The starting design is a 63-residue helical minibinder that lies against mannosyl-3-phosphoglycerate phosphatase from Thermococci.

Starting design: SLSEEDKKWLADMAERIAQAKDKETLEDLYLQVFQKGAETGNAEVIRATEKLRKIAREKALAA

Target: MIRLIFLDIDKTLIPGYEPDPAKPIIEELKDMGFEIIFNSSKTRAEQEYYRKELEVETPFISENGSAIFIPKGYFPFDVKGKEVGNYIVIELGIRVEKIREELKKLENIYGLKYYGNSTKEEIEKFTGMPPELVPLAMEREYSETIFEWSRDGWEEVLVEGGFKVTMGSRFYTVHGNSDKGKAAKILLDFYKRLGQIESYAVGDSYNDFPMFEVVDKAFIVGSLKHKKAQNVSSIIDVLEVIK

Here is the predicted structure of the unmutated complex.
């Protein structure tokens, strides 16, 4: 039985920005034989940082399901995708440049603040992020984050323009017609070629709901409700249940 | 702790991976190591199979 777990990073695995508290959790999951898949709104650059700190070398899903990054040779079969460095990349979303073209038209009308029009200092103030992590978050490929606006109505314009606007843990994200569930399903289908799987998901927000729909067992950290998910106080409680 | 049976299995698999030269053989050994790790339930065997799987993958890429 191949044990597979999709983990959201923000609030779910790493409540602040420090990876060190997550290290014992990751090590315990590894000892149980889990294949650990990060499924997050975070950029490739942000996830590469956390993957290095946490010693996770499995496939990962970036920017709310916009892309799947599969290390070359990870699966013992050919995977169709774009070769980017040491990855095969399956692109499900749209490039951030296209999102920013639309945001540029709207930013003065609605008073929008997002990565592409904010300084590092402004981003630090919006997010509370350590300065050394800000450049990693700014390396966006498939999504934007709306930190602030002065006039309502921008969401409807973006949706009318063919984008999705999704609430994360703290901010809205703008991305293509992708989600964490569609991306997770593709990886699940790849792992099914290796044998029988038991799949798990842990998240904390509405953008996690699509992945809860596609796994065998789902957990929500906090008070949101989903028919397929068990509520827990922290990811540590998940470790006790999945033994 | 590793049983003597598990130590022998791991040593034999490491030798087979080291001697294999073609991609198809290495991909088959990778799958055997993956399945052993998925079925054992022993954390030390799981960790050892993760190391062997990485070696087999890297060698298959180079083949």
């Amino acid at each position: 039985m191949i044990r597979l777990i999709f983990l959201d990073i923000d609030k779910t695995l790493i409540p602040g920005y420090e990876p060190d508290p997550a290290k014992p959790i990751i090590e315990e999951l590894k000892d149980m034989g889990f294949e650990i898949i990060f499924n997050s709104s975070k950029t490739r650059a942000e996830q590469e940082y956390y993957r290095k700190e946490l010693e996770v070398e499995t496939p990962f899903i970036s920017e709310n399901g916009s892309a799947i990054f599969i290390p070359k040779g990870y699966f013992p079969f050919d995977v169709k995708g774009k070769e980017v460095g040491n990855y095969i990349v399956i692109e499900l979303g749209i490039r951030v440049e296209k999102i920013r073209e639309e945001l540029k038209k709207l930013e003065n009308i609605y008073g929008l603040k997002y990565y592409g029009n904010s300084t590092k200092e402004e981003i630090e103030k919006f997010t509370g992020m350590p300065p050394e992590l800000v450049p990693l978050a700014m390396e966006r490929e498939y999504s934007e984050t709306i930190f602030e606006w002065s006039r309502d109505g921008w969401e409807e314009v973006l949706v009318e323009g063919g984008f999705k606007v999704t609430m994360g843990s703290r901010f809205y994200t703008v991305h293509g017609n992708s989600d964490k569930g569609k991306a997770a399903k593709i990886l699940l289908d790849f792992y099914k070629r290796l044998g029988q799987i038991e799949s798990y998901a842990v998240g904390d927000s509405y953008n996690d709901f699509p992945m809860f729909e596609v796994v065998d067992k789902a957990f929500i950290v906090g008070s949101l409700k989903h028919k397929k998910a068990q509520n827990v106080s922290s990811i540590i409680d998940v470790l006790e249940v999945i033994k | 702790s590793l049983s003597e049976e598990d130590k022998k299995w791991l040593a034999d698999m490491a030798e087979r991976i080291a001697q294999a030269k073609d991609k198809e053989t290495l991909e088959d050994l990778y799958l055997q190591v993956f399945q052993k790790g998925a079925e054992t339930g022993n954390a030390e065997v799981i960790r050892a199979t993760e190391k062997l799987r990485k070696i087999a993958r890297e060698k298959a890429l180079a083949a």

On binder helix 2, Phe34 nestles among the target's Ile2, Glu35, Tyr191 and Leu194, while the binder's Glu27 and Tyr30 rest on target Pro76. Helix 3 crosses target Gly33 and Gly73 and pairs basic side chains with the target's acidic ones. However plausible, all structures and binding effects here are computed, not measured. Each round alters the template, meaning the best design so far.

## Round 1: Leu31

Problem: What does L31A, in helix 2, do to binding?

Solution: It is predicted to be severely damaging. Binder Leu31 only grazes target Leu194, yet with alanine no reliable binding pose emerges. So light a contact does not explain so large a loss.

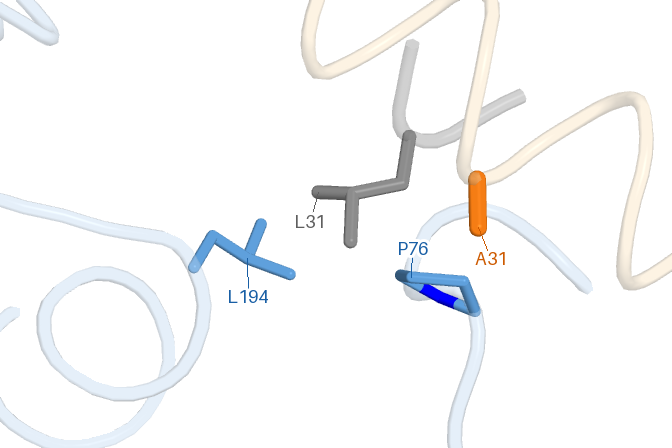
L31A near target Pro76 and Leu194, with the old side chain gray, the new one orange and target residues blue. In every panel, a dashed line is a polar contact in that particular model; the text follows the consensus of the predictions, so the two can differ.

## Round 2: Ala43

Problem: How does A43L, in helix 3, fare?

Solution: It is predicted to bind far worse. Binder Ala43 rests against target Asp31, and the leucine variant cannot be placed with confidence. A branched, nonpolar group may sit poorly beside that carboxylate.

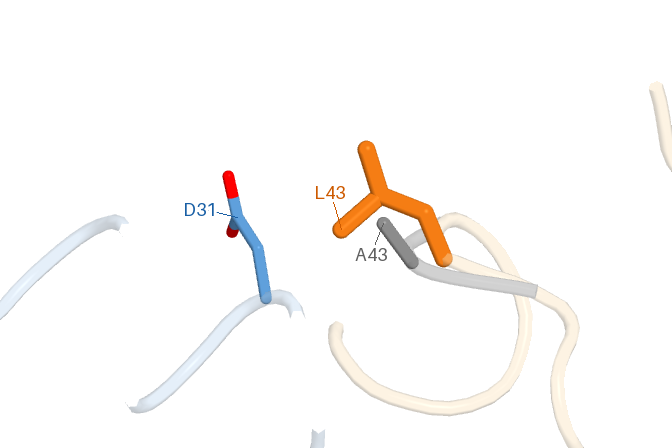
A43L beside target Asp31.

## Round 3: Phe34

Problem: What follows from F34N, in helix 2?

Solution: It is predicted to impair binding greatly. The binder's ring contacts target Ile2, Glu35, Tyr191 and Leu194, whereas asparagine yields no convincing complex. A small polar amide probably cannot cover this largely hydrophobic patch.

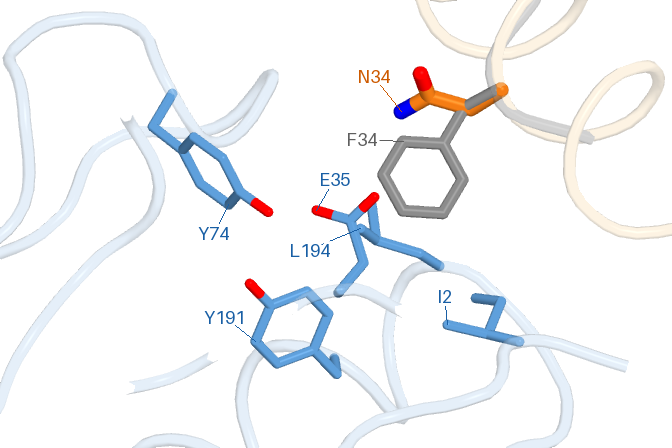
F34N laid onto the template's pose, with target Ile2, Glu35, Tyr74, Tyr191 and Leu194.

## Round 4: Glu50

Problem: What happens when E50R reverses a charge in helix 3?

Solution: The variant is predicted to bind better and becomes the template. Binder Glu50 hardly reaches target Lys30, but arginine lies against it and hydrogen-bonds to the backbone of target Lys30 and Phe34. Arginine can donate to backbone carbonyls, as glutamate cannot, which likely helps. Binder Gln35 also gains a hydrogen bond to the backbone of target Leu194.

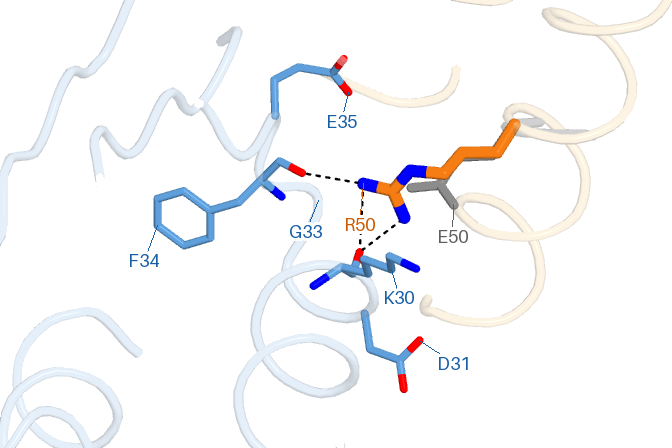
E50R with target Lys30, Asp31, Gly33, Phe34 and Glu35.

## Round 5: Phe34

Problem: How does F34K, in helix 2, compare with the template?

Solution: It underperforms badly in silico. The binder adopts a different pose, with Lys34 against target Pro76 instead of the patch around Ile2 and Tyr191. As with asparagine, a polar group seems a poor replacement for the ring.

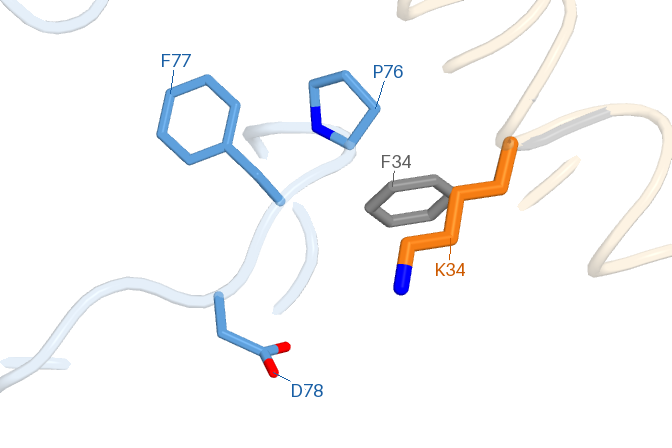
F34K with the old binder laid onto the new pose, near target Pro76, Phe77 and Asp78.

## Round 6: Lys54

Problem: What is the effect of K54I, in helix 3?

Solution: It is predicted to impair binding. Binder Lys54 forms a salt bridge with target Glu57, which the shorter, uncharged isoleucine only brushes. The lost charge pair is the likely cost.

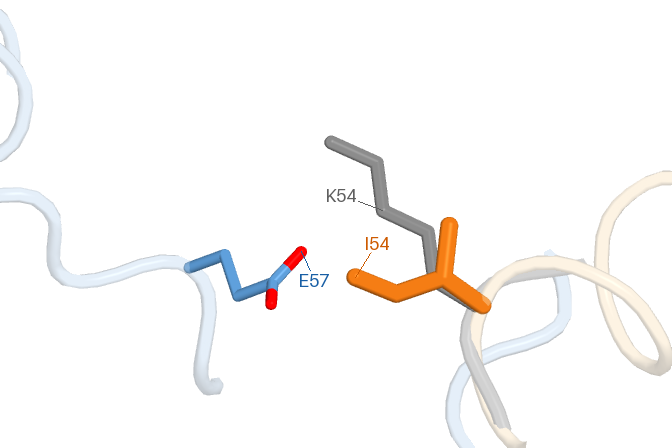
K54I beside target Glu57.

## Round 7: Leu2

Problem: What comes of L2M, in the binder's N-terminal loop?

Solution: The substitution is predicted to be advantageous and is carried forward. Neither side chain keeps a steady contact with the target. Binder Tyr30 gains packing against target Tyr74, but the contacts do not explain how methionine would bring about the improvement.

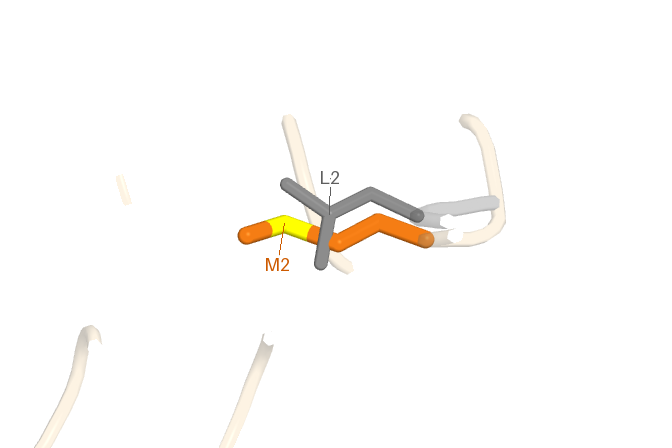
L2M, with no target residue close enough to draw.

## Round 8: Glu27

Problem: How does the design respond to E27W, in helix 2?

Solution: It is predicted to bind much worse. Tryptophan keeps glutamate's contact with target Pro76 and also reaches Gly73, but binder Tyr30 stops packing against target Tyr74. The bulky indole may disturb its neighbor's fit on this target loop.

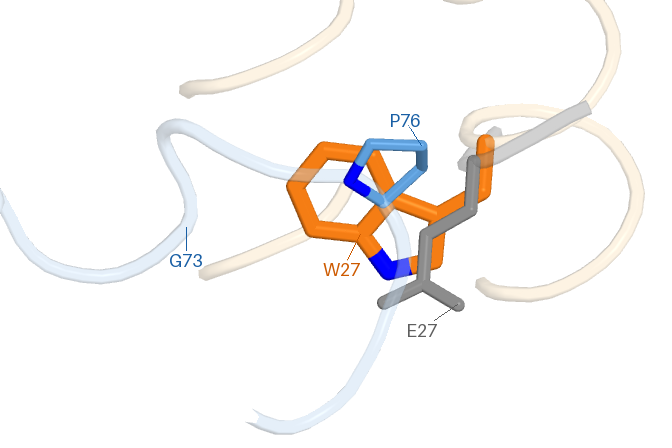
E27W with target Gly73 and Pro76.

## Round 9: Ile46

Problem: What does I46R do in helix 3?

Solution: It is predicted to be highly damaging. Binder Ile46 sits on target Gly33; arginine also spreads over Asp31 and Met32 and hydrogen-bonds to their backbone. Binder Arg50 gains a salt bridge with target Asp31, while binder Leu31 loses the packing it now has on target Leu194. The added contacts may come at the price of the overall fit.

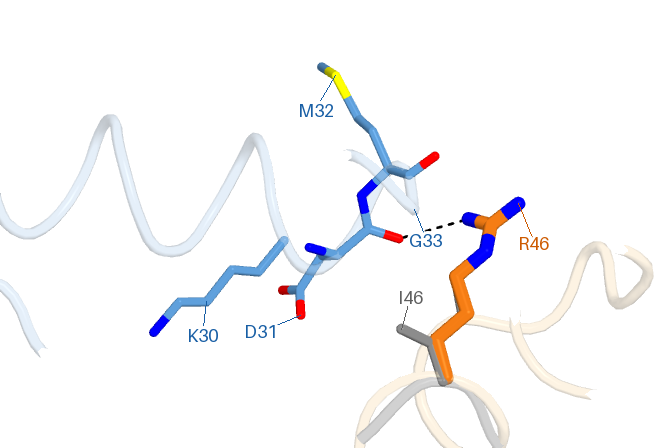
I46R with target Lys30, Asp31, Met32 and Gly33.

## Round 10: Ile46

Problem: How does I46M fare at the same position?

Solution: It underperforms by a wide margin in silico. Methionine likewise extends beyond target Gly33 to Asp31 and Met32. Since charged and nonpolar replacements both lose, isoleucine's compact, branched shape may be what suits this stretch of backbone.

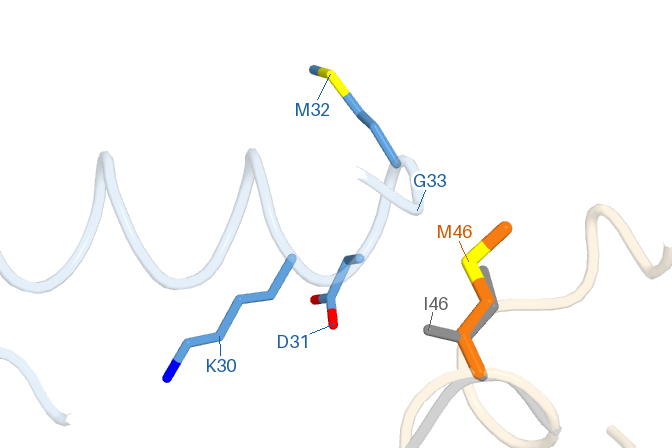
I46M with target Lys30, Asp31, Met32 and Gly33.

## Round 11: Leu31

Problem: What happens with L31E, in helix 2?

Solution: It is predicted to bind worse. Both side chains lie against target Leu194, but a carboxylate is presumably a poorer partner for it. Together with the alanine result, this suggests a need for nonpolar bulk.

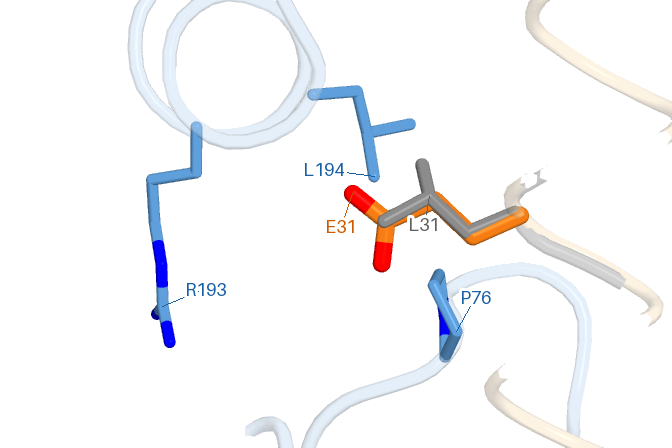
L31E with target Pro76, Arg193 and Leu194.

## Round 12: Arg57

Problem: What happens when R57E reverses a charge in helix 3?

Solution: It is predicted to impair binding severely. The template's Arg57 lies on target Gly73 and hydrogen-bonds to the backbone of Lys72; with glutamate, no dependable pose is found. An acid cannot donate that bond, which may account for the loss.

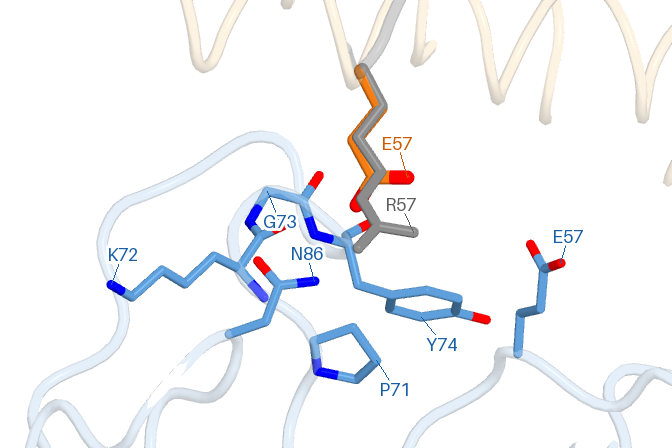
R57E laid onto the template's pose, with target residues including Lys72 and Gly73.

## Round 13: Arg53

Problem: How does R53S, in helix 3, affect binding?

Solution: The variant is predicted to bind far worse. Binder Arg53 forms a salt bridge with target Glu35, and serine leaves the binder's placement uncertain. Both reach and charge probably matter.

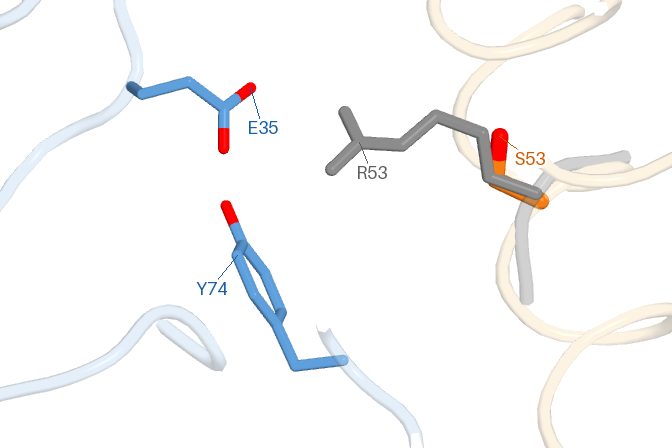
R53S with target Glu35 and Tyr74.

## Round 14: Arg57

Problem: What does an aromatic substitution, R57Y, bring to helix 3?

Solution: It is predicted to be very damaging. Tyrosine still covers target Gly73 but lacks the hydrogen bond to the Lys72 backbone. Packing alone seems insufficient, consistent with the glutamate result.

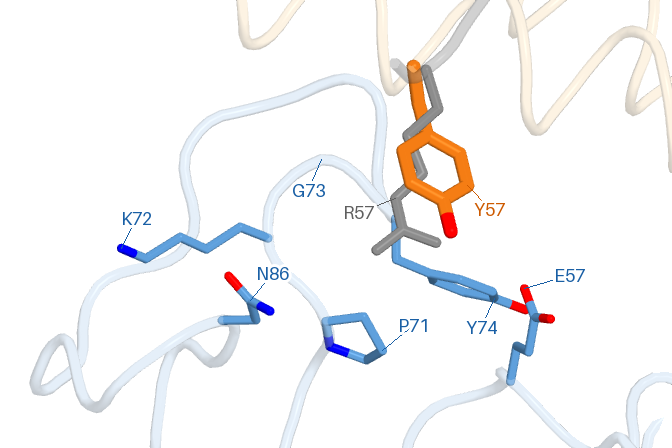
R57Y with target residues including Pro71, Lys72, Gly73 and Tyr74.

## Round 15: Glu27

Problem: What is the effect of E27Q, in helix 2?

Solution: It is predicted to improve binding and joins the template. Glutamine keeps the contact with target Pro76, and binder Lys23 gains a salt bridge with target Asp78. Removing a negative charge near that aspartate, without tryptophan's bulk, plausibly lets the helix settle against the loop.

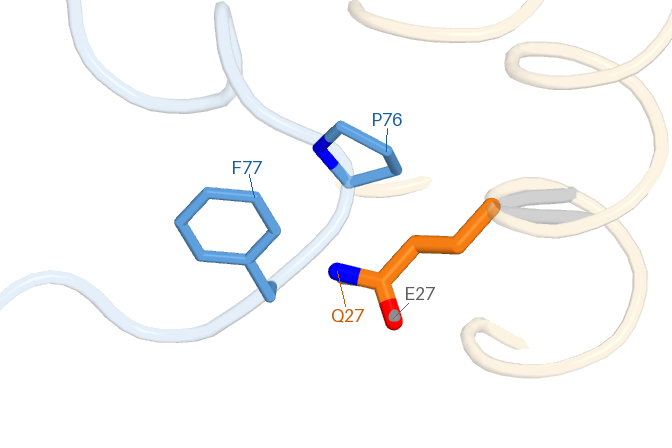
E27Q with target Pro76 and Phe77.

## Round 16: Ala43

Problem: How does A43R, in helix 3, compare?

Solution: It is predicted to be tolerated, with no clear change, so the template keeps alanine. Arginine retains the contact with target Asp31 and adds salt bridges to it and Glu28. Its charge may suit this acidic spot better than leucine does, though surface salt bridges often bring little net gain.

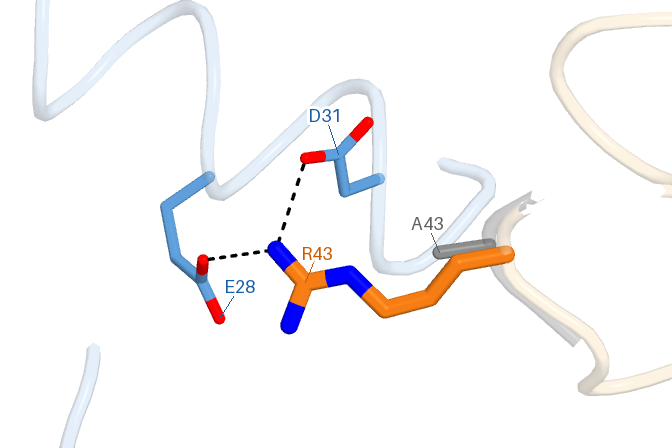
A43R with target Glu28 and Asp31.

## What the target wants

The best design is L2M/E27Q/E50R, which is predicted to bind far better than the start, through a confidently modelled interface.

Final design: SMSEEDKKWLADMAERIAQAKDKETLQDLYLQVFQKGAETGNAEVIRATRKLRKIAREKALAA

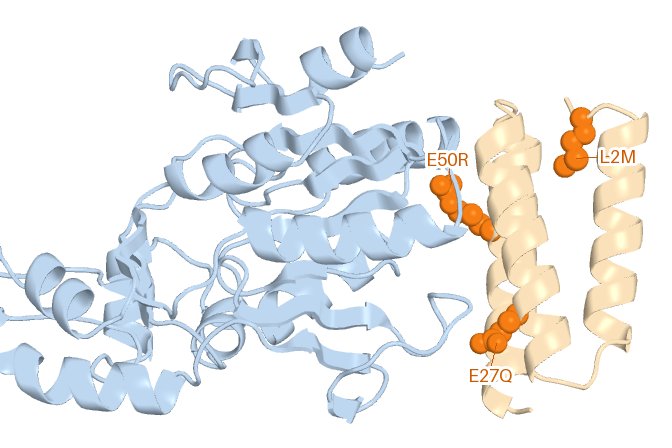
The final complex, with the target pale blue, the binder pale orange and the L2M/E27Q/E50R side chains as orange spheres.

On binder helix 2, the predictions favor an aromatic Phe34 against the target's Ile2, Tyr191 and Leu194, supported by a nonpolar Leu31 on the binder. Beside target Pro76, they favor a neutral, moderately sized binder Gln27, with its neighbor Tyr30 left free to lie on target Tyr74.

On helix 3, they favor long basic side chains: Arg50 and Arg57 to hydrogen-bond to target backbone, and Arg53 and Lys54 to pair with target Glu35 and Glu57. Binder Arg50 also pairs with target Glu35 in the final design. Binder position 46 does best with compact isoleucine, position 43 accepts alanine or arginine, and Met2 is favored for unclear reasons.

The predictions disfavor polar replacements at binder positions 31 and 34, alanine at 31, tryptophan at 27, leucine at 43, longer side chains at 46, and loss of the basic residues at 53, 54 and 57. Extra contacts alone do not mean better predicted binding.